# Designing a nanobody against UPF0102 protein LFA_3775

How can a small binder grip a surface where greasy side chains lie among charged ones? This site on the Legionella UPF0102 protein LFA_3775 spans helix, strand and loop, and a nanobody must cover its hydrocarbon without stranding polar groups away from water. All structures and changes in binding described here are computed predictions that no measurement has confirmed.

Target sequence: MITQQTGRVAEKKALAYLQEQGLKLVTCNYSCRLGEIDLIMRDREYLVFIEVRSRTNANYGGGLASITYSKKQKIIKATSHYLLKNRVQDKFPLRFDVISLDGASSSIVWLKDAFGMDY

Starting nanobody: QVQLVESGGGLVQAGGSLRLSCAASGFDFRLLIAWWYRQAPGKEREWVAAIIILDPETWYADSVKGRFTISRDNAKNTVYLQMNSLKPEDTAVYYCNVLIQRRGEPARWYWGQGTQVTVSA

Folding the sequences together gives this model.
């Protein structure tokens, strides 16, 4: 069984960055049969579901700009599972964010409310 | 503003069927997740069923599995709960609870006002 070490490093960097921005950790690496959530955090009244991505500079458009329809659906499915299990479905407005990390430059791009960008 | 209106409740004999509707109306929105809840007199509200709107995946409470079906019609922005083989213990006020995203805003949960379902013996 092989652990994804680069993914864990990126998630740890994203978590530290977001905590510096004032967000509070709820849980990380939430997984269920239907999908997974990298980070679940609180940002004031919002419950925030965060996808952490690493990108390469050579594939800028493919790495930064795209969360696929399929990935969005898996995140929404895992979110629904989390809310039902934890009985918090109507307690908070929800937000879906993306953190994109460039391993070469160590830059961080935080896209708040990333699922609504294509409306 | 987005509004949710439930309908389809009523009085039915045990073994009968009802179809509940939860229709969203308003401007410039998208439905993401819908759930049905119910609350019997003197009891806590309980979850009944859930659906992902765009790529439908469904879940059901054990008490209704095989008898109830959640579905949606995206063209009408409406979620349905088909209730078959109804039992007196299904008597409750049924509520829809829908995660809705308006253009340029975070997604928020909306509740309907509820529709009464009464199942007589």
């Amino acid at each position: 069984m092989i652990t994804q070490q680069t993914g864990r490093v990126a998630e740890k960097k994203a978590l530290a960055y977001l905590q510096e921005q004032g967000l509070k950790l709820v849980t990380c690496n939430y997984s269920c049969r239907l999908g997974e959530i990298d980070l679940i955090m609180r940002d004031r009244e919002y419950l925030v579901f965060i996808e952490v991505r690493s990108r390469t500079n050579a594939n800028y458009g493919g790495g930064l700009a795209s969360i696929t329809y399929s990935k969005k659906q898996k995140i929404i499915k895992a979110t629904s599972h989390y809310l039902l299990k934890n009985r918090v479905q109507d307690k908070f407005p929800l937000r879906f964010d993306v953190i994109s990390l460039d391993g070469a430059s160590s830059s961080i791009v935080w896209l708040k409310d990333a699922f609504g960008m294509d409306y | 503003q987005v509004q949710l209106v439930e309908s389809g409740g009523g009085l039915v004999q045990a073994g009968g069927s009802l179809r509940l509707s939860c229709a969203a109306s308003g401007f410039d929105f998208r439905l993401l997740i819908a759930w049905w809840y119910r609350q019997a007199p003197g009891k806590e509200r309980e979850w009944v069923a859930a659906i992902i709107i765009l790529d439908p995946e469904t879940w059901y409470a054990d008490s209704v599995k095989g008898r109830f079906t959640i579905s949606r019609d995206n063209a009408k922005n409406t979620v349905y709960l088909q209730m078959n083989s109804l039992k007196p213990e299904d008597t409750a006020v049924y509520y829809c609870n829908v995660l809705i995203q308006r253009r340029g805003e975070p997604a928020r949960w909306y509740w309907g006002q509820g529709t009464q379902v009464t199942v007589s013996a």

Numbering runs sequentially along each chain, without an antibody scheme. Each design is made from and compared with the working design, the best so far, which begins as the starting nanobody.

1. Is the nanobody a worse binder with tyrosine in place of Trp35, proline in place of Ile52 and tryptophan in place of Leu54? Yes, it is predicted to bind worse. Originally, Trp35 in CDR1 rests against the target's Leu83, Leu84 and Gln89. In CDR2, Ile52 meets target Ile76 and Lys77, while Leu54 grazes Tyr69 and Gln73. The variant has no reliable placement, and the blame cannot be assigned to any one replacement.

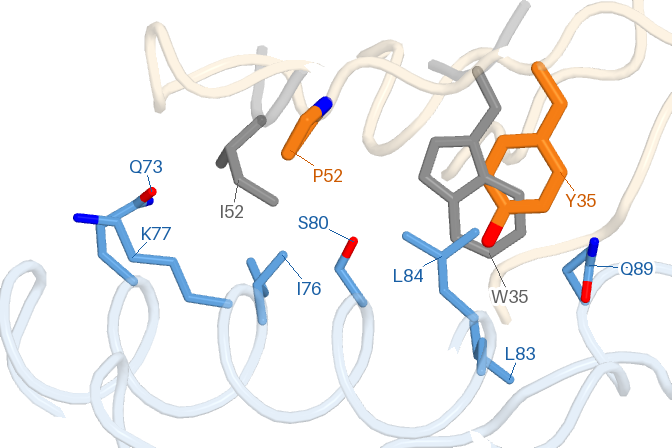
Tyrosine in place of Trp35 and proline in place of Ile52 near target Ile76, Lys77, Leu83, Leu84 and Gln89, with old side chains gray, new ones orange and target residues blue. Dashes in these pictures mark polar contacts in a single prediction; a bond that most other predictions lack is treated as absent in the text.

2. With valine in place of Ile33 in CDR1, how does binding compare? It is predicted to be better. Isoleucine presses on the target's helical Ile76, whereas the shorter valine only brushes Ile76 and Ser80, and the binder's Trp59 leaves Ser80. These lighter contacts do not explain the gain. Val33 enters the working design.

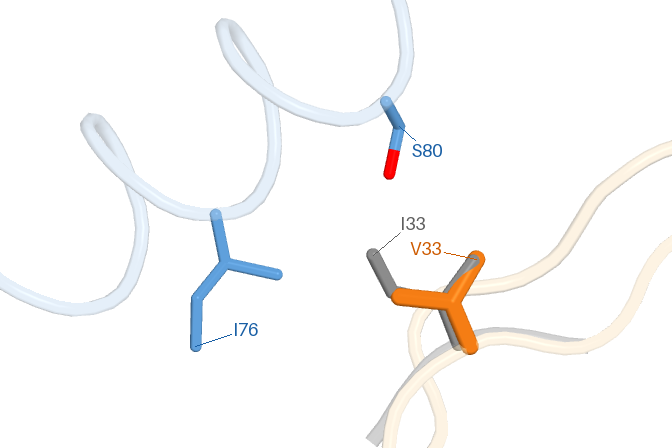
Valine in place of Ile33, beside target Ile76 and Ser80.

3. What does phenylalanine in place of Asn97 do to the interaction? It loosens it greatly in the prediction. Asn97, in CDR3, lightly touches the target's loop residues Gln89 and Asp90, and the variant finds no dependable pose. A bulky ring may fit poorly beside this polar loop.

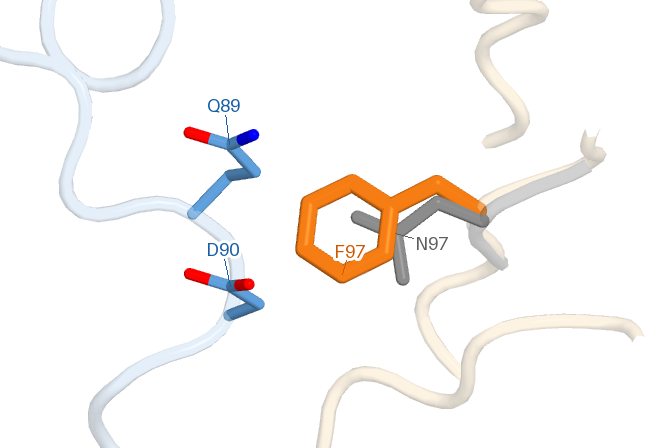
Phenylalanine in place of Asn97, laid onto the earlier pose near target Gln89 and Asp90.

4. Do phenylalanine in place of Trp35, tyrosine in place of Asn97 and glycine in place of Pro106 hurt binding? Yes, they are predicted to hurt it. The smaller ring at 35 keeps the target's Leu84 and Gln89 but gives up Ser80 and Leu83. Tyr97 leans on target Gln89, and Gly106 in CDR3 trades proline's contact with Tyr46 for a faint one with Asp113. The binder's Trp109 also leaves target Asp90. Thinner packing may be the cost, though no replacement is isolated.

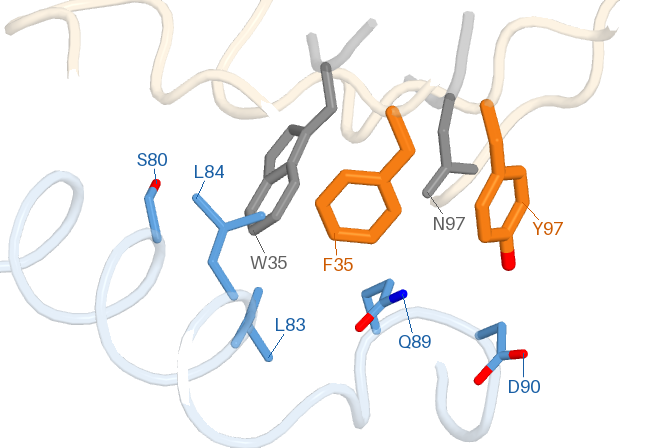
Phenylalanine in place of Trp35 and tyrosine in place of Asn97, with target Ser80, Leu83, Leu84, Gln89 and Asp90.

5. Would lysine in place of Asn97 mature affinity? No, predicted affinity erodes sharply. Lysine could in principle pair with the target's Asp90, which asparagine only skims, but no trustworthy complex emerges. As with phenylalanine, the extra size may be hard to accommodate.

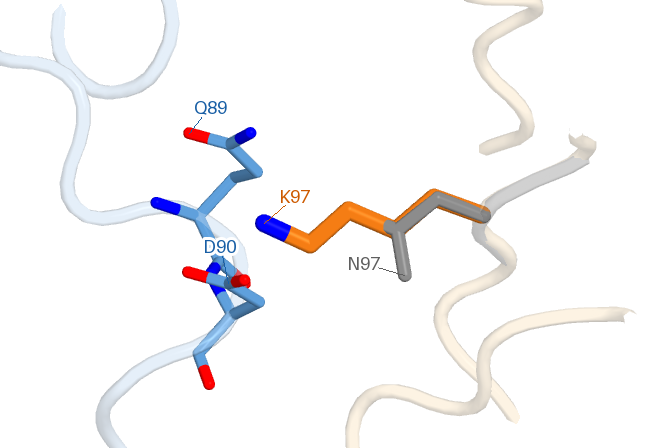
Lysine in place of Asn97, laid onto the earlier pose near target Gln89 and Asp90.

6. Is the nanobody a worse binder with asparagine in place of Ala107? Yes, it is predicted to bind far worse. Ala107 in CDR3 forms a backbone-to-backbone hydrogen bond with Leu94 on a target strand, and the variant cannot be placed with confidence. Since that bond needs the chains close together, a larger, polar side chain may get in the way.

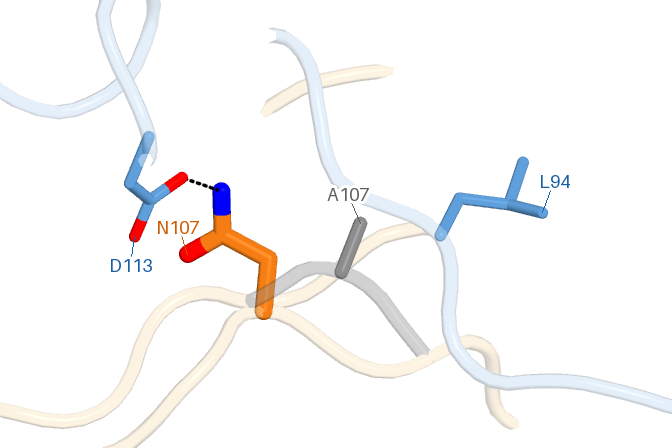
Asparagine in place of Ala107, near target Leu94 and Asp113.

7. How does binding compare with asparagine in place of Asp55? It is computed to be far worse. Asp55 in CDR2 lies against the target's Gln73, and the variant's position is uncertain. The replacement keeps the shape but removes the charge, which may matter near target Lys77. However, the working design shows no salt bridge from Asp55.

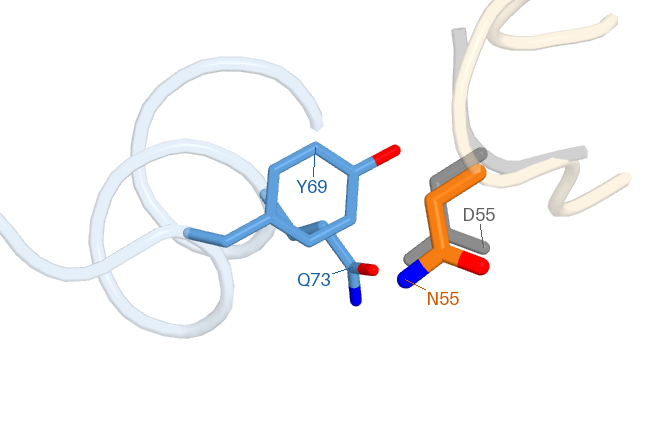
Asparagine in place of Asp55, laid onto the earlier pose near target Tyr69 and Gln73.

8. What does phenylalanine in place of Arg30 do to the interaction? It tightens it greatly in the prediction. The CDR1 arginine hydrogen-bonds to the backbone of target Phe115 and touches Tyr119, whereas phenylalanine settles against Met117 and Asp118. The pose shifts: binder Leu32, Val33 and Trp35 gain target Met117, Leu84 and Arg87, respectively, while Trp35, Ile52 and Trp59 lose Leu83, Lys77 and Leu34. The target's tail seems to suit a nonpolar partner, although the new pose may contribute. Phe30 is carried forward.

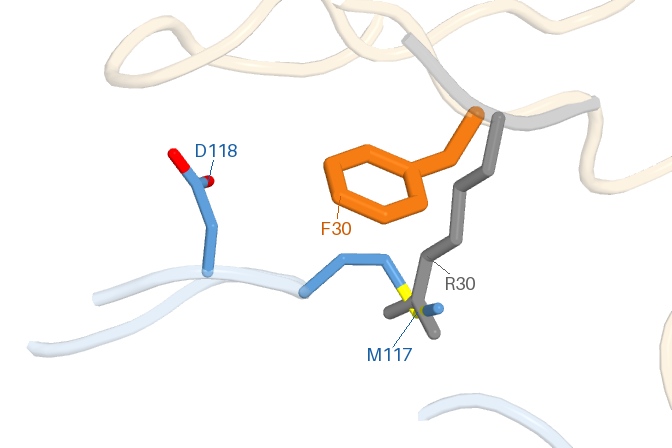
Phenylalanine in place of Arg30 beside target Met117 and Asp118, with the old binder laid onto the new pose.

9. Does phenylalanine in place of Leu32 hurt binding? Yes, predicted binding suffers badly. This CDR1 position moves from the target's Met117 to Ile76 and Phe96, which are reasonable partners for a ring. But the binder's Gln101 loses its contact with target Met117 and its hydrogen bond to Asp118, and Trp35 leaves Arg87. Those losses may outweigh the gains, which include binder Leu54 reaching target Ile76 and Trp111 bonding to Asp90.

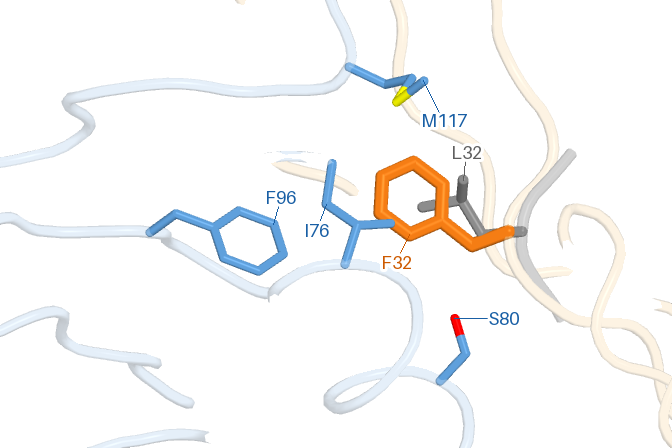
Phenylalanine in place of Leu32, among target Ile76, Ser80, Phe96 and Met117.

10. Would phenylalanine in place of Leu32, proline in place of Leu99 and leucine in place of Gln101 together mature affinity? Yes, predicted affinity rises. Phe32 exchanges the target's Met117 for Ile76 and Leu94. In CDR3, Pro99 keeps the contact with Leu94, and Leu101 trades glutamine's hydrogen bonds to target Met117 and Asp118 for packing against Phe96 and Tyr119. The binder's Phe30 moves to Ile76 and Tyr119, completing what looks like a shared hydrophobic cluster. Phe32 alone is unfavorable, so it appears to need one or both CDR3 replacements. All three join the working design.

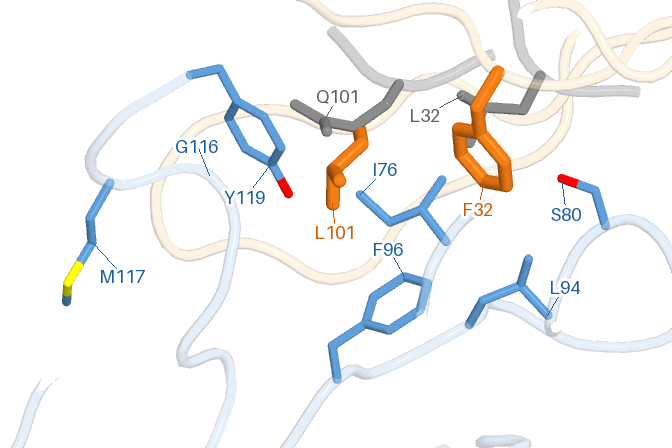
Leucine in place of Gln101 and phenylalanine in place of Leu32, with target Ile76, Leu94, Phe96, Met117 and Tyr119.

11. Is the nanobody a worse binder with phenylalanine in place of Trp59? No, it is predicted to bind about the same. This CDR2 tryptophan covers the target's Leu84 and Lys85, and phenylalanine keeps only Leu84. At target Tyr119, the binder's Arg103 takes over from Leu101. The smaller ring seems sufficient, but with no gain Trp59 stays.

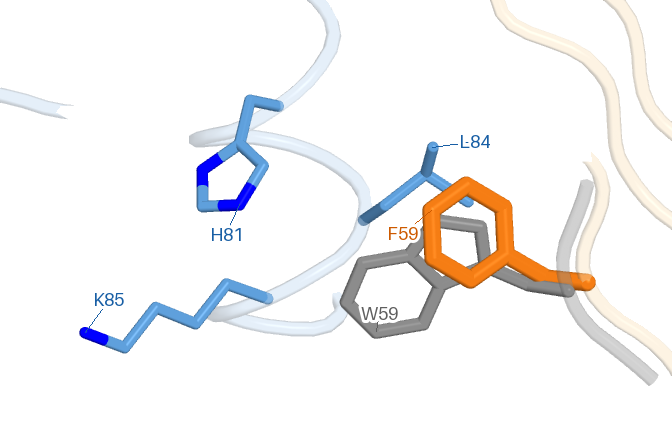
Phenylalanine in place of Trp59, near target His81, Leu84 and Lys85.

12. With valine in place of Phe32, how does binding compare? It is predicted to be far worse. Phenylalanine spans the target's Ile76 and Leu94, while valine ends up against Gln73 and Lys77 in a shifted pose. The binder's Phe30 loses target Ile76 and Tyr119, and Ile52 loses Leu84. Valine is probably too short to hold together the cluster formed around Pro99 and Leu101.

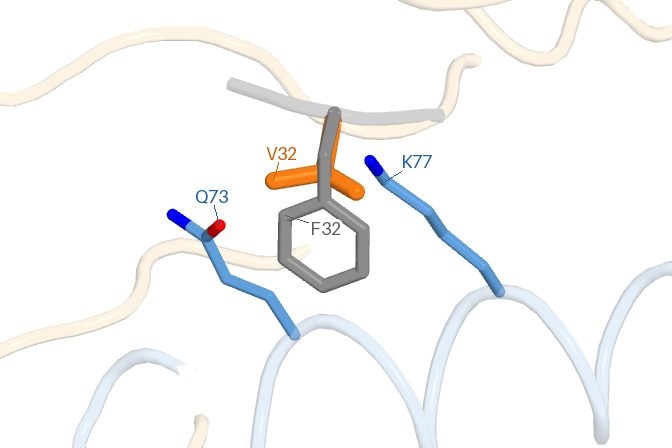
Valine in place of Phe32 near target Gln73 and Lys77, with the old binder laid onto the new pose.

13. What do leucine in place of Phe32, glycine in place of Arg108 and phenylalanine in place of Trp109 do to the interaction? They are predicted to loosen it greatly. Leu32 only grazes the target's Ile76, Ser80 and Leu94. In CDR3, Gly108 drops arginine's faint contacts with target Tyr46 and Pro93. Trp109 lies against target Leu83, Gln89, Asp90 and Leu94 and hydrogen-bonds to the Phe92 backbone, but phenylalanine, lacking a ring NH, retains only Leu94. These losses come together, so their shares are unknown.

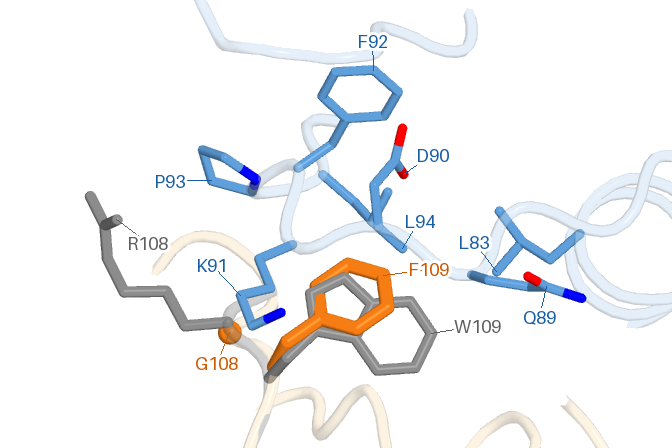
Phenylalanine in place of Trp109 and glycine in place of Arg108, with target Leu83, Gln89, Asp90, Phe92, Pro93 and Leu94.

14. Does proline in place of Trp109 hurt binding? Yes, severely, according to the prediction. Proline merely skims the target's Gln89, Asp90, Phe92 and Pro93, giving up Leu83, Leu94 and the hydrogen bond to Phe92. The binder's Asn97 and Trp111 also lose interactions with target Asp90. This lone replacement suggests that tryptophan is an anchor, though proline may also distort the backbone.

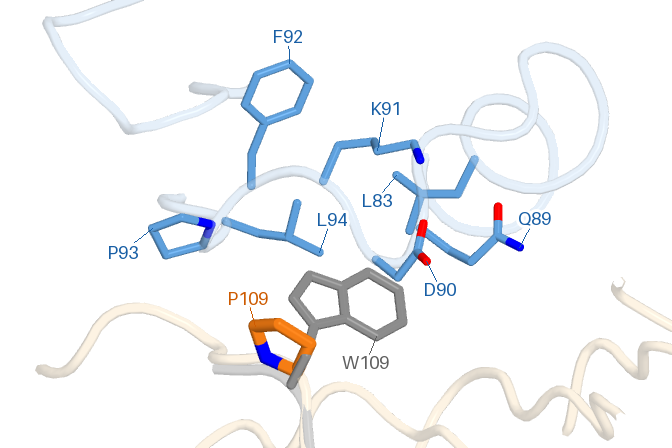
Proline in place of Trp109, with target Leu83, Gln89, Asp90, Phe92, Pro93 and Leu94.

15. Would glutamate in place of Asp55 mature affinity? No, predicted affinity stays flat. Aspartate now forms a salt bridge with the target's Arg33 and touches Leu34 and Lys77. Glutamate keeps those two contacts and moves the bridge to Lys77. Taken with the earlier asparagine design, this suggests that charge matters more than length. Asp55 stays.

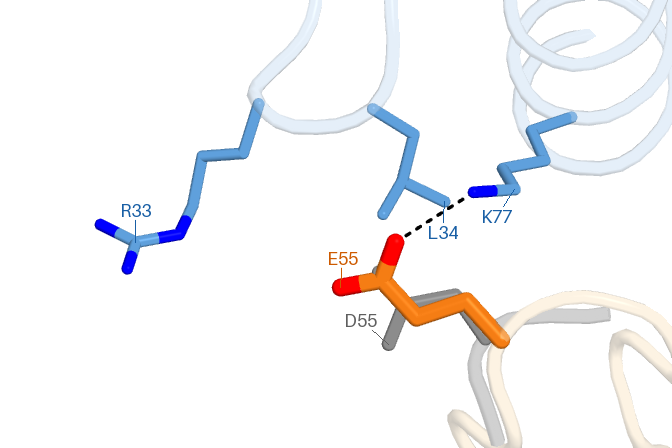
Glutamate in place of Asp55, near target Arg33, Leu34 and Lys77.

16. Is the nanobody a worse binder with isoleucine in place of Phe30? No, computed binding is about the same. Isoleucine keeps the target's Tyr119 but lets go of Ile76. Binder Leu101 also leaves Tyr119, and Arg103 loses its hydrogen bond to the target's Met117 backbone. The position seems to need hydrophobic character more than a ring. Phe30 remains.

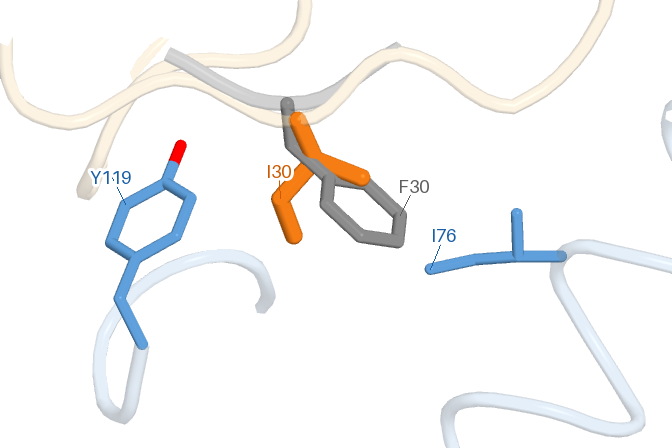
Isoleucine in place of Phe30, near target Ile76 and Tyr119.

17. How does binding compare with tyrosine in place of Asn97, this time on its own? It is predicted to be worse. Asparagine sits against the target's Asp90, and tyrosine adds packing and a hydrogen bond to the backbone of Gln89. Yet the binder's Trp109 and framework Trp111 both lose Asp90, including Trp111's hydrogen bond. The larger residue appears to gain its contacts at its neighbors' expense.

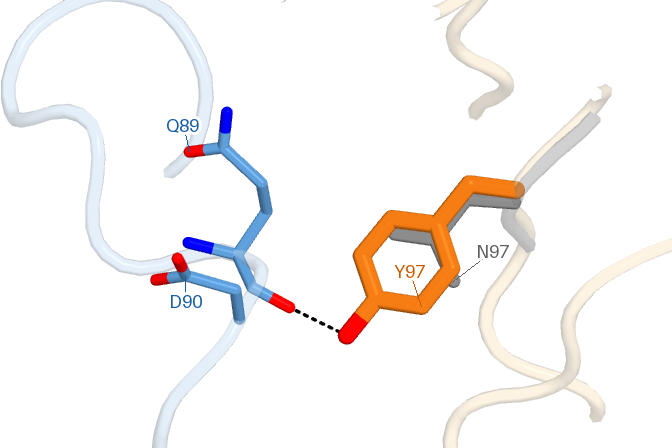
Tyrosine in place of Asn97, beside target Gln89 and Asp90.

18. What does serine in place of Glu57 do to the interaction? Nothing notable, as the predicted interaction holds. In CDR2, a salt bridge with the target's Arg33 becomes a hydrogen bond, while binder Ile52 and Trp59 lose target Leu34 and Lys85, respectively. The charge may be dispensable because the binder's Asp55 remains nearby. Glu57 stays.

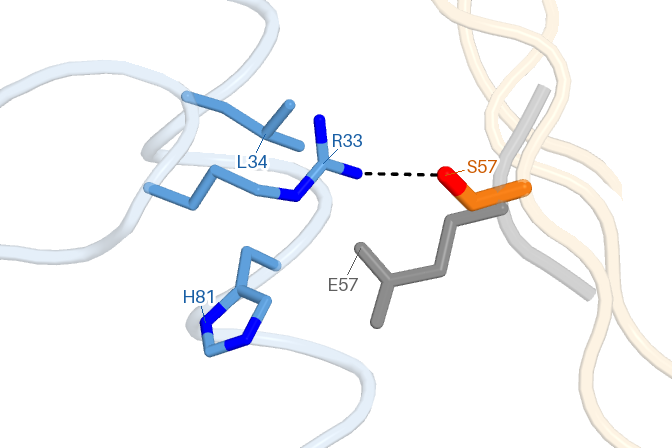
Serine in place of Glu57, near target Arg33, Leu34 and His81.

The best overall is design 10, which carries Phe30, Phe32, Val33, Pro99 and Leu101. It is predicted to bind far better than the starting nanobody, with a confidently modelled interface.

Final nanobody: QVQLVESGGGLVQAGGSLRLSCAASGFDFFLFVAWWYRQAPGKEREWVAAIIILDPETWYADSVKGRFTISRDNAKNTVYLQMNSLKPEDTAVYYCNVPILRRGEPARWYWGQGTQVTVSA

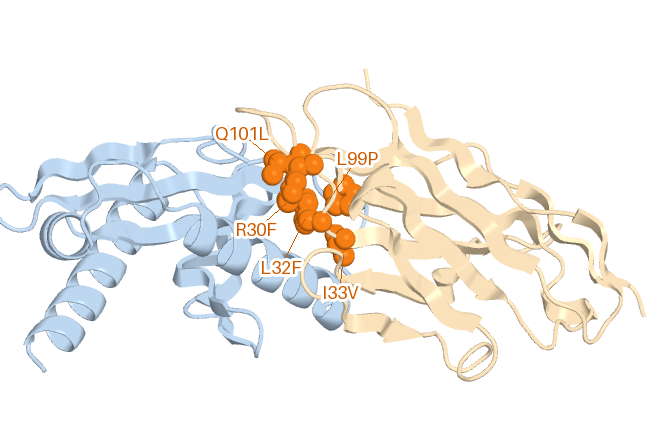
The whole final complex, with the target pale blue, the binder pale orange and side chains that differ from the start as orange spheres.

So what does this target want from a binder? The predictions favor a hydrophobic cluster from binder positions 30, 32, 99 and 101 over the target's Ile76, Leu94, Phe96 and Tyr119. Position 30 takes phenylalanine or isoleucine, while phenylalanine at 32 pays off only alongside the Pro99 and Leu101 pair. They also favor tryptophan at binder position 109, which combines broad packing with a hydrogen bond to the target's backbone, and a small alanine at 107 against target Leu94.

Along the target's helix, the favored binder residues are valine at 33 and an aromatic at 59. Trp35 covers target Leu83 and Leu84, although it is never replaced alone. Binder position 55 does best with an acid facing target Arg33 and Lys77, whereas 57 tolerates neutral serine.

The predictions disfavor enlarging the binder's Asn97 or Ala107, neutralizing Asp55, removing Trp109, and shrinking Phe32 once the cluster is in place. A new contact is worth judging by what the neighboring residues give up for it.